The starting design is a 67-residue minibinder with three helices, two of which rest against the OBG-type G domain of the GTPase Obg 1 from Anaplasma marginale. None of the binders here has been made or tested, so all structures and outcomes are predictions.

Target sequence: SDVGIIGMPNAGKSSLLSRCTASKTKVSDYPFTTLEPHLGVAYANGCELVLADIPGLIENASSGAGLGHKFLKHIERCVILLHLVDCSLPDIVSAYELVRQELKLHSQELTGKQEVVILNKCDLLSEGEVREKQKLLESSTKKEVITLSMGDELDSLIVFLHAQVKKAVV

Starting binder: QEEEREIELRYFTLLIKFLKVMGVISREEAKRLEERVTESYENGEELMSEEDLRELFRRYRAFQAAQ

Co-folded model of the target and the binder:
Amino acid sequence: SDVGIIGMPNAGKSSLLSRCTASKTKVSDYPFTTLEPHLGVAYANGCELVLADIPGLIENASSGAGLGHKFLKHIERCVILLHLVDCSLPDIVSAYELVRQELKLHSQELTGKQEVVILNKCDLLSEGEVREKQKLLESSTKKEVITLSMGDELDSLIVFLHAQVKKAVV
Amino acid sequence: QEEEREIELRYFTLLIKFLKVMGVISREEAKRLEERVTESYENGEELMSEEDLRELFRRYRAFQAAQ
Repeated sequence: SDVGIIGMPNAGKSSLLSRCTASKTKVSDYPFTTLEPHLGVAYANGCELVLADIPGLIENASSGAGLGHKFLKHIERCVILLHLVDCSLPDIVSAYELVRQELKLHSQELTGKQEVVILNKCDLLSEGEVREKQKLLESSTKKEVITLSMGDELDSLIVFLHAQVKKAVV
Repeated sequence: QEEEREIELRYFTLLIKFLKVMGVISREEAKRLEERVTESYENGEELMSEEDLRELFRRYRAFQAAQ
């Protein structure tokens, strides 16, 4: 996979994957073993990008897959991470940091993987509230935060991610 | 073996924090669970019973279904 989509449950990972891809979703037939990521291929302006919705600790544990280190190995195969944070959560900094703690617990090396941060579901809040939360998260992470709303055209995001993936591979 | 138990402690603690931030369990319940898991770790006991885990995940799934 080129891009691994990570975030807390309900951050909108599978919805974003579906919106980016009109294509088929790979579904695992093996219940109660290890959750497979859902894969999709996005196309925009001649760019092709393979994205994966990466199940996290809660999804794997609640499905009976256990807490083994195996459940996060799919992240290792991604070139960059796309980290979704639900804008409507009261404490978006904690939501972000918990996902980072999960990565660190799996492998210190994964914390150094390139990360693009998305503040998702911004349509649920006013423009002023979104801007305040965007600044808060940017200040906390020291990273540029991209805002995303339901209904936004995703072509520019796909082209941007494609460029980031190509830079990381070279 | 002791390093493996410490990793398990960190995973359970993280799980509890996820459930709290999502709103599946209250701040007070999360605090009690974290304290209990830490105490069990220090005493060499089972960190979280199968029954307790099953109940937490039942609540998580109910919460998800209500979304």

Helix 1 supplies most of the interface. The binder's F18 sits in a hydrophobic patch formed by target M8, L57, I58, L98 and V99, flanked by binder L14, L15, V21 and M22. Helix 3 lies along target P9, N10, I58, A61 and S62. Each variant is built on the current lead, the best design so far.

If F18R, K31E and F57M are introduced together, predicted binding weakens sharply, and no reliable pose emerges. Binder K31, on helix 2, has no lasting target contact to lose, while F57, on helix 3, lies against target A61 and S62. Putting a charge in F18's hydrophobic patch is the likeliest culprit, though the mutations are not separated here. The starting design stays.

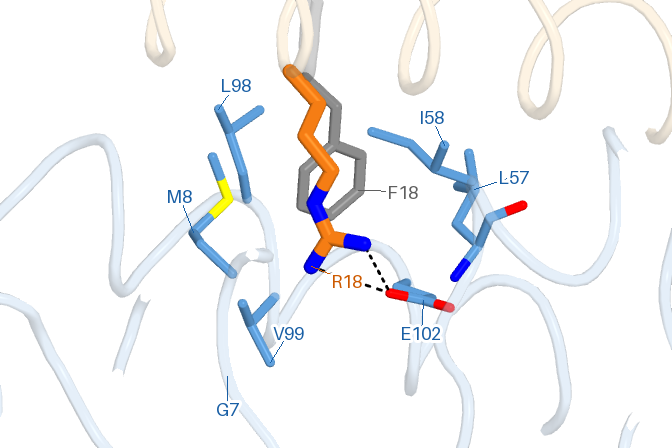
F18R, with the old side chain in gray, the new one in orange, and target residues including M8, L57 and L98 in blue. Each close-up shows one of several predicted models, with close polar atoms joined by dashes; a bond that most other predictions lack is treated as absent in the text.

With Y11A, F57M and F63W included, the binder is predicted to outbind the starting design. On helix 1, alanine only grazes target L57, L67 and L105, where tyrosine packed, while binder I7 now reaches target L105 and binder L15 reaches target L67. On helix 3, M57 retains target A61 and S62, and the larger W63 settles against target N10, which loses its hydrogen bond to binder Q64. No single mutation can claim the gain, and all three carry forward in the current lead.

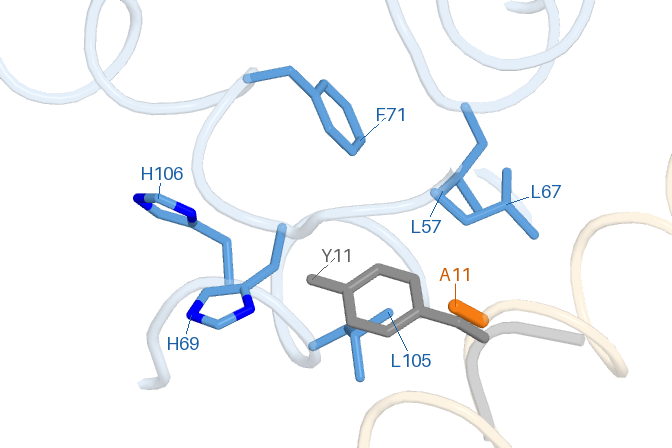
Y11A beside target L57, L67 and L105.

Due to R10L, the modelled interaction is badly undermined. The binder's R10, on helix 1, leans on target L105. Leucine looks like a natural partner for that residue, yet the variant has no dependable placement, and the contacts do not explain why.

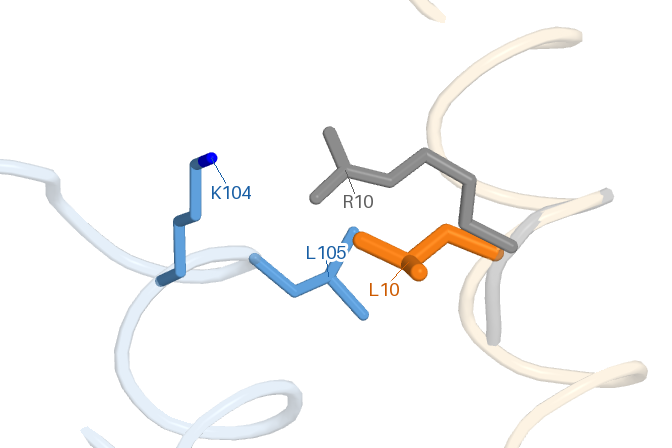
R10L overlaid on the earlier pose, near target K104 and L105.

For F18R alone, the predicted verdict is strongly destabilizing for binding. Phenylalanine's packing in the central patch gives way to an uncertain pose, probably because burying a charge among nonpolar side chains is costly.

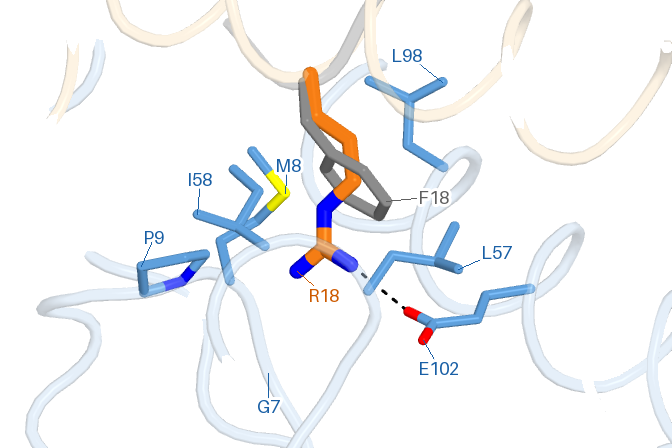
F18R among target M8, L57, I58 and L98.

The binder bearing R10F is expected to engage the target far less tightly than the current lead does, and it docks unconvincingly. Since leucine and phenylalanine both fail beside target L105, arginine may offer something beyond packing, perhaps a flexible chain with a water-friendly tip.

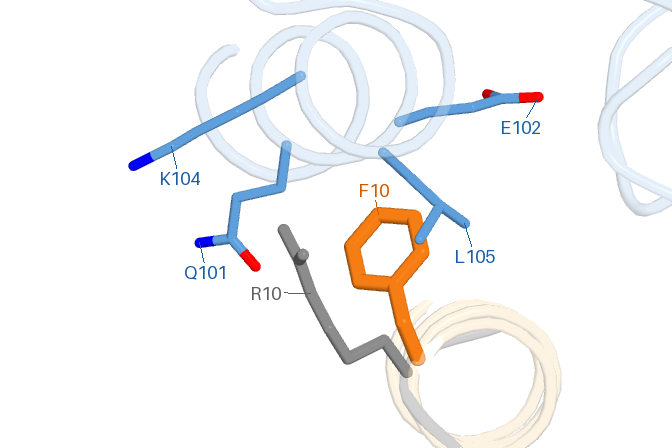
R10F overlaid on the earlier pose, near target Q101, K104 and L105.

If F12H, L15I and Y60V go in, computed binding falls steeply. In the current lead, F12 and L15 cover target L67, L15 also meets target I58, and Y60 spans target P9, I58 and S62. The variant has no trustworthy pose. Adding polarity to helix 1 and removing a ring from helix 3 could both contribute.

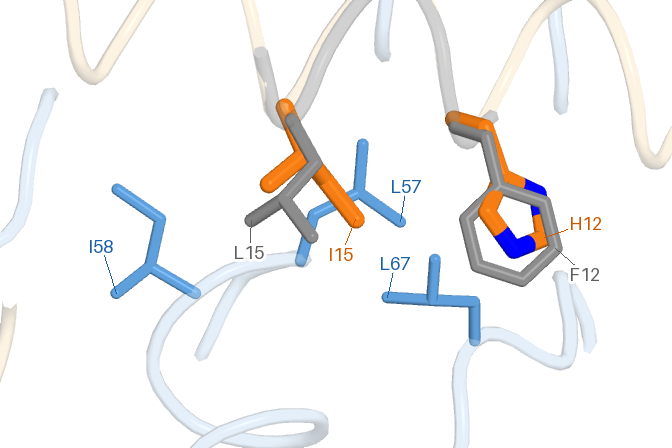
L15I and F12H overlaid on the earlier pose, with target L57, I58 and L67.

As long as it carries L14I, K17L and W63R, the binder is predicted to underperform the current lead. I14 trades target E102 for L57, and L17 keeps target L98. R63 lets go of target N10, although binder Q64 regains its hydrogen bond there. Binder V21 also loses target A95 and L98, so looser packing in several places may explain the decline.

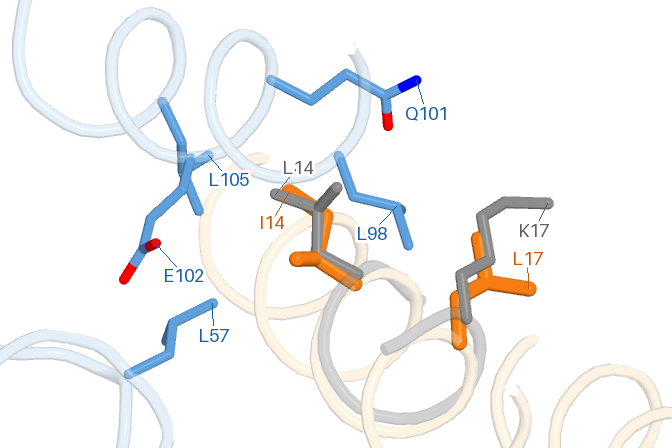
L14I and K17L facing target L57, L98, Q101 and E102.

With F18V, the predicted interaction is severely weakened. Valine touches target M8, P9 and L98 but gives up L57, I58, V99 and E102. The binder shifts, and its I7 and R10 come away from target L105. Valine is hydrophobic but apparently too short to fill the patch.

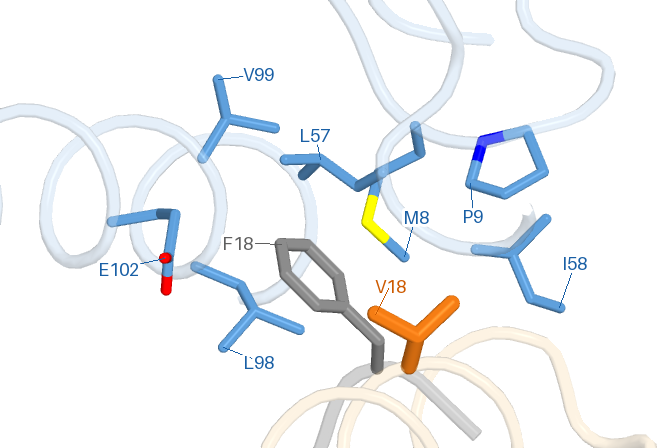
F18V among target M8, P9, L57 and L98.

The mutation L14H is computed to be strongly destabilizing for binding. The helix 1 leucine lies against target Q101, E102 and L105. Histidine keeps these, adds target L57 and L98, and hydrogen-bonds to the L98 backbone. However, binder I7, F18 and V21 lose target L105, V99 and A95, respectively. A partly buried polar ring may cost more than its new contacts repay.

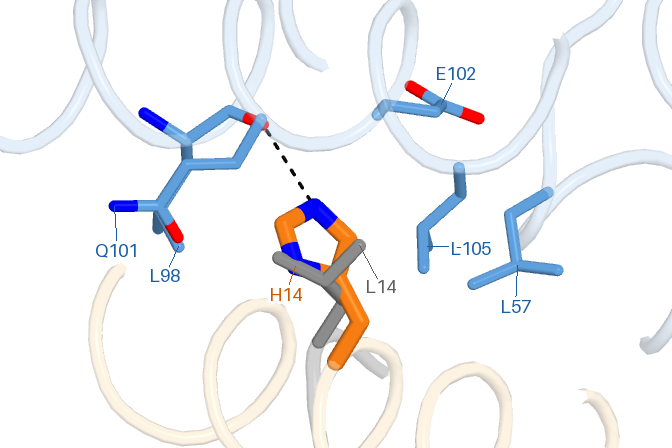
L14H beside target L57, L98, Q101 and E102.

The binder bearing V21Y is predicted to hold the target much less tightly than the current lead does. Valine, on helix 1, nestles among target M8, A95 and L98. With tyrosine there is no clear binding pose, suggesting that the space cannot take a large ring.

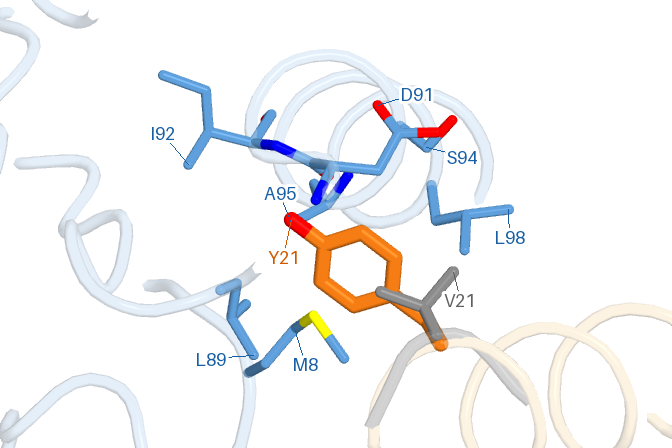
V21Y overlaid on the earlier pose, near target M8, A95 and L98.

If R61T is introduced, predicted binding stays about the same. On helix 3, arginine hydrogen-bonds to the backbone of target S62, whereas threonine makes no persistent contact. That bond seems to add little, perhaps because water can replace it. The current lead keeps R61.

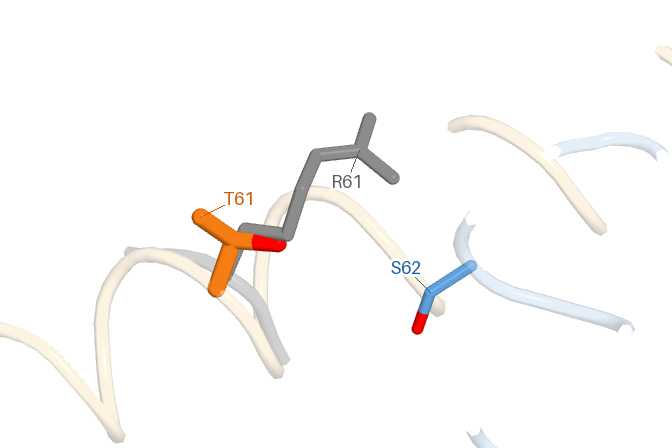
R61T next to target S62.

With M22L included, the binder is expected to outbind the current lead. Leucine holds on to target M8 and P9 but releases I58. Nearby on helix 1, binder L19 picks up target I58 as binder F18 leaves it. A more compact, less flexible hydrophobic side chain may suit this target loop better. M22L carries forward.

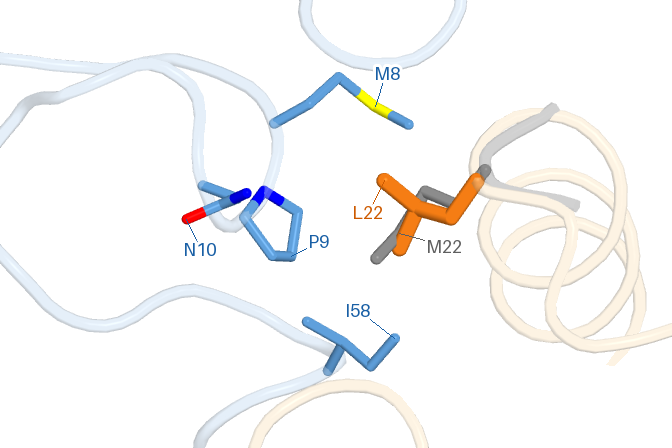
M22L beside target M8, P9 and I58.

Due to L14N, the computed interaction is greatly undermined, leaving the binder's position uncertain. Asparagine resembles leucine in shape but is polar, so the packing against target Q101, E102 and L105 probably depends on a nonpolar surface.

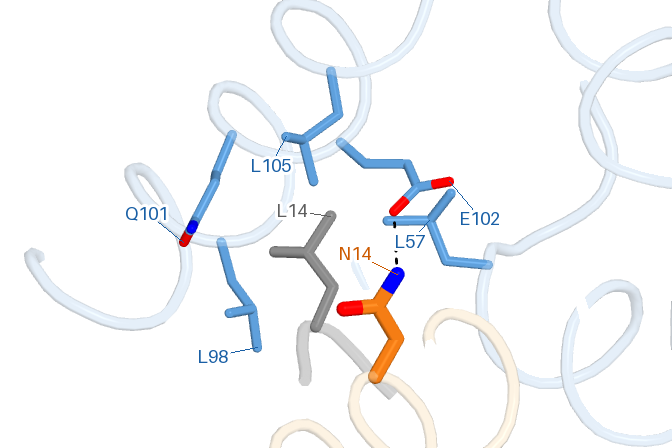
L14N facing target Q101, E102 and L105.

R10L returns, now alongside L22, and the predicted verdict is again strongly destabilizing for binding. Replacing the arginine beside target L105 still yields no credible pose, so the gain farther along helix 1 does not compensate.

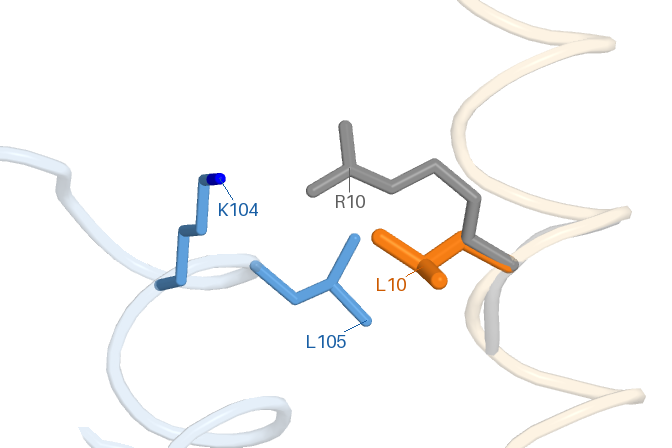
R10L overlaid on the earlier pose, with target K104 and L105.

The binder bearing L14K, W63Q and Q67Y is modelled to engage far less tightly than the current lead, with no settled placement. It puts a charge where leucine met target L105, removes the ring lying on target N10, and enlarges a terminal residue that only brushed N10. Earlier results at position 14 make lysine a suspect, without isolating it.

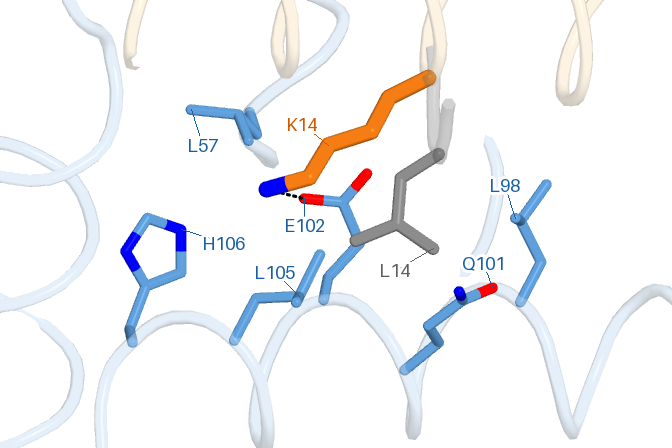
L14K near target Q101, E102 and L105.

If K17R, F18W and Q67F are added, predicted binding drops sharply. R17 still meets target L98, and F67 only skims target N10, as glutamine did. W18 gains target P9, I58 and V99 while losing L57. Tryptophan may crowd the patch despite touching more of it, though the other mutations could share the blame.

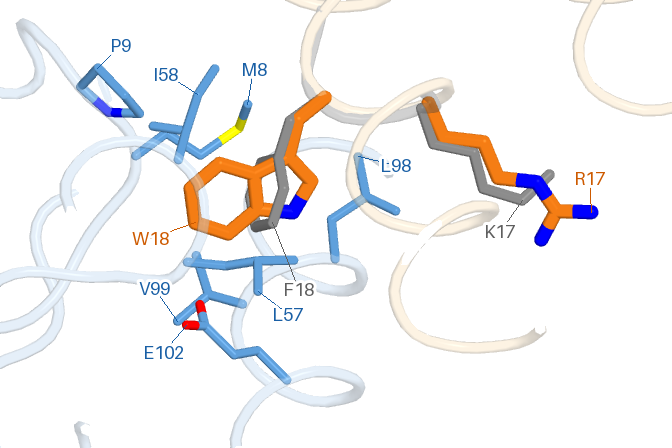
F18W and K17R with target M8, I58, L98 and V99.

Carrying R10N, L14N and Y60S, the binder is expected to fall far behind the current lead. Small polar residues replace side chains that packed against target L105 at one end of the site and P9, I58 and S62 at the other. No reliable pose results, as with L14N alone.

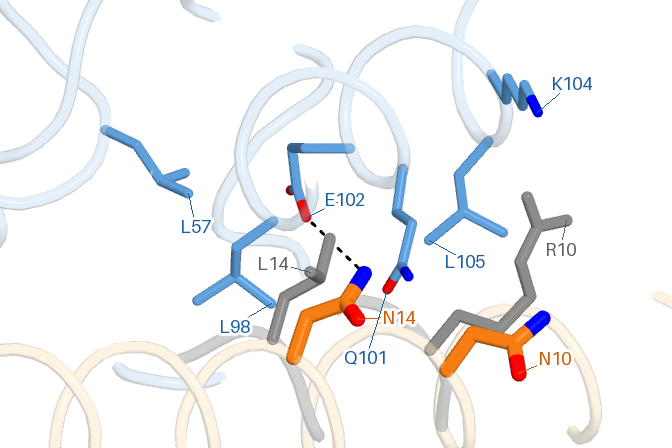
L14N and R10N near target Q101, E102 and L105.

With A11L, L14F and L15F, the predicted interaction is heavily undermined, and the docking is unclear. All three add bulk to helix 1, where A11 grazed target L57 and L67, L14 met target Q101, E102 and L105, and L15 met target I58. Together they may overfill the interface.

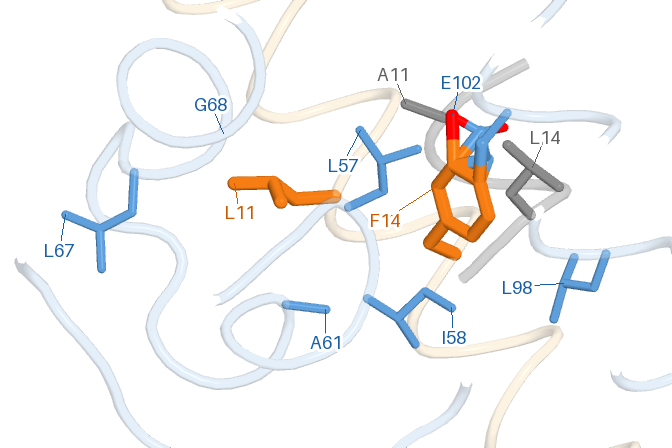
L14F and A11L among target L57, L67, L98 and E102.

For F18M, the predicted verdict is stabilizing for binding. Methionine keeps target M8, L98 and E102 and exchanges L57 for I58. Binder L14 gains target L98 and loses L105, binder L19 leaves target I58, and binder R61 adds a hydrogen bond to target S62. A long, flexible, nonpolar chain plausibly follows the patch's shape better than a rigid ring. F18M is kept.

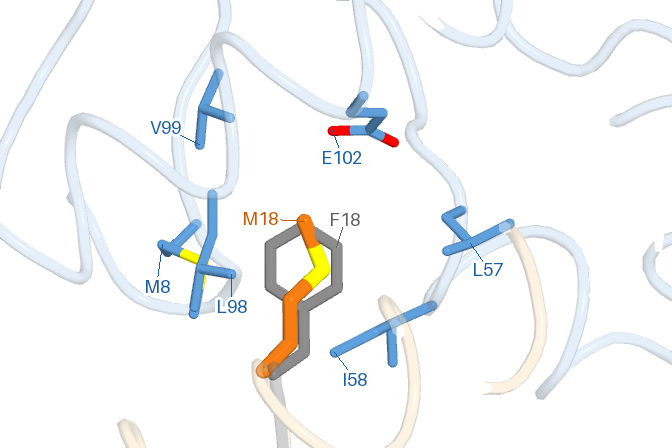
F18M among target M8, I58, L98 and E102.

The best design overall combines Y11A, F18M, M22L, F57M and F63W. It is predicted to bind far better than the starting design, and its interface is modelled with confidence.

Final binder: QEEEREIELRAFTLLIKMLKVLGVISREEAKRLEERVTESYENGEELMSEEDLRELMRRYRAWQAAQ

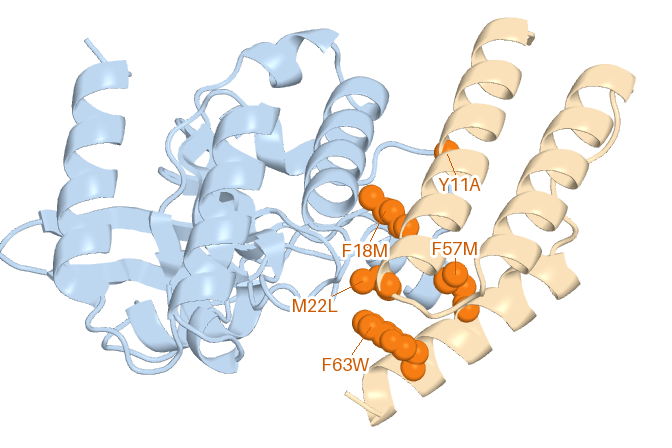
The final complex, with the target in pale blue, the binder in pale orange and side chains changed from the start as orange spheres.

The predictions favor a binder whose first helix presents a carefully sized hydrophobic face. At position 18, against target M8, I58 and L98, methionine does best and phenylalanine works, while valine and arginine fare badly. Leucine is preferred at 14, beside target Q101 and E102, and at 22, against target M8 and P9. Position 21 favors valine over bulky tyrosine, and position 10, beside target L105, favors arginine over leucine or phenylalanine.

On helix 3, the favored design places M57 against target A61 and S62, Y60 against target P9, I58 and S62, and W63 against target N10. Support for these, and for alanine at 11, comes only from combined mutations, and the binder's R61 appears dispensable where it was changed. The predictions argue against polar or charged residues at 14, a charged or short side chain at 18, and extra bulk along the middle of helix 1, even when it brings new contacts.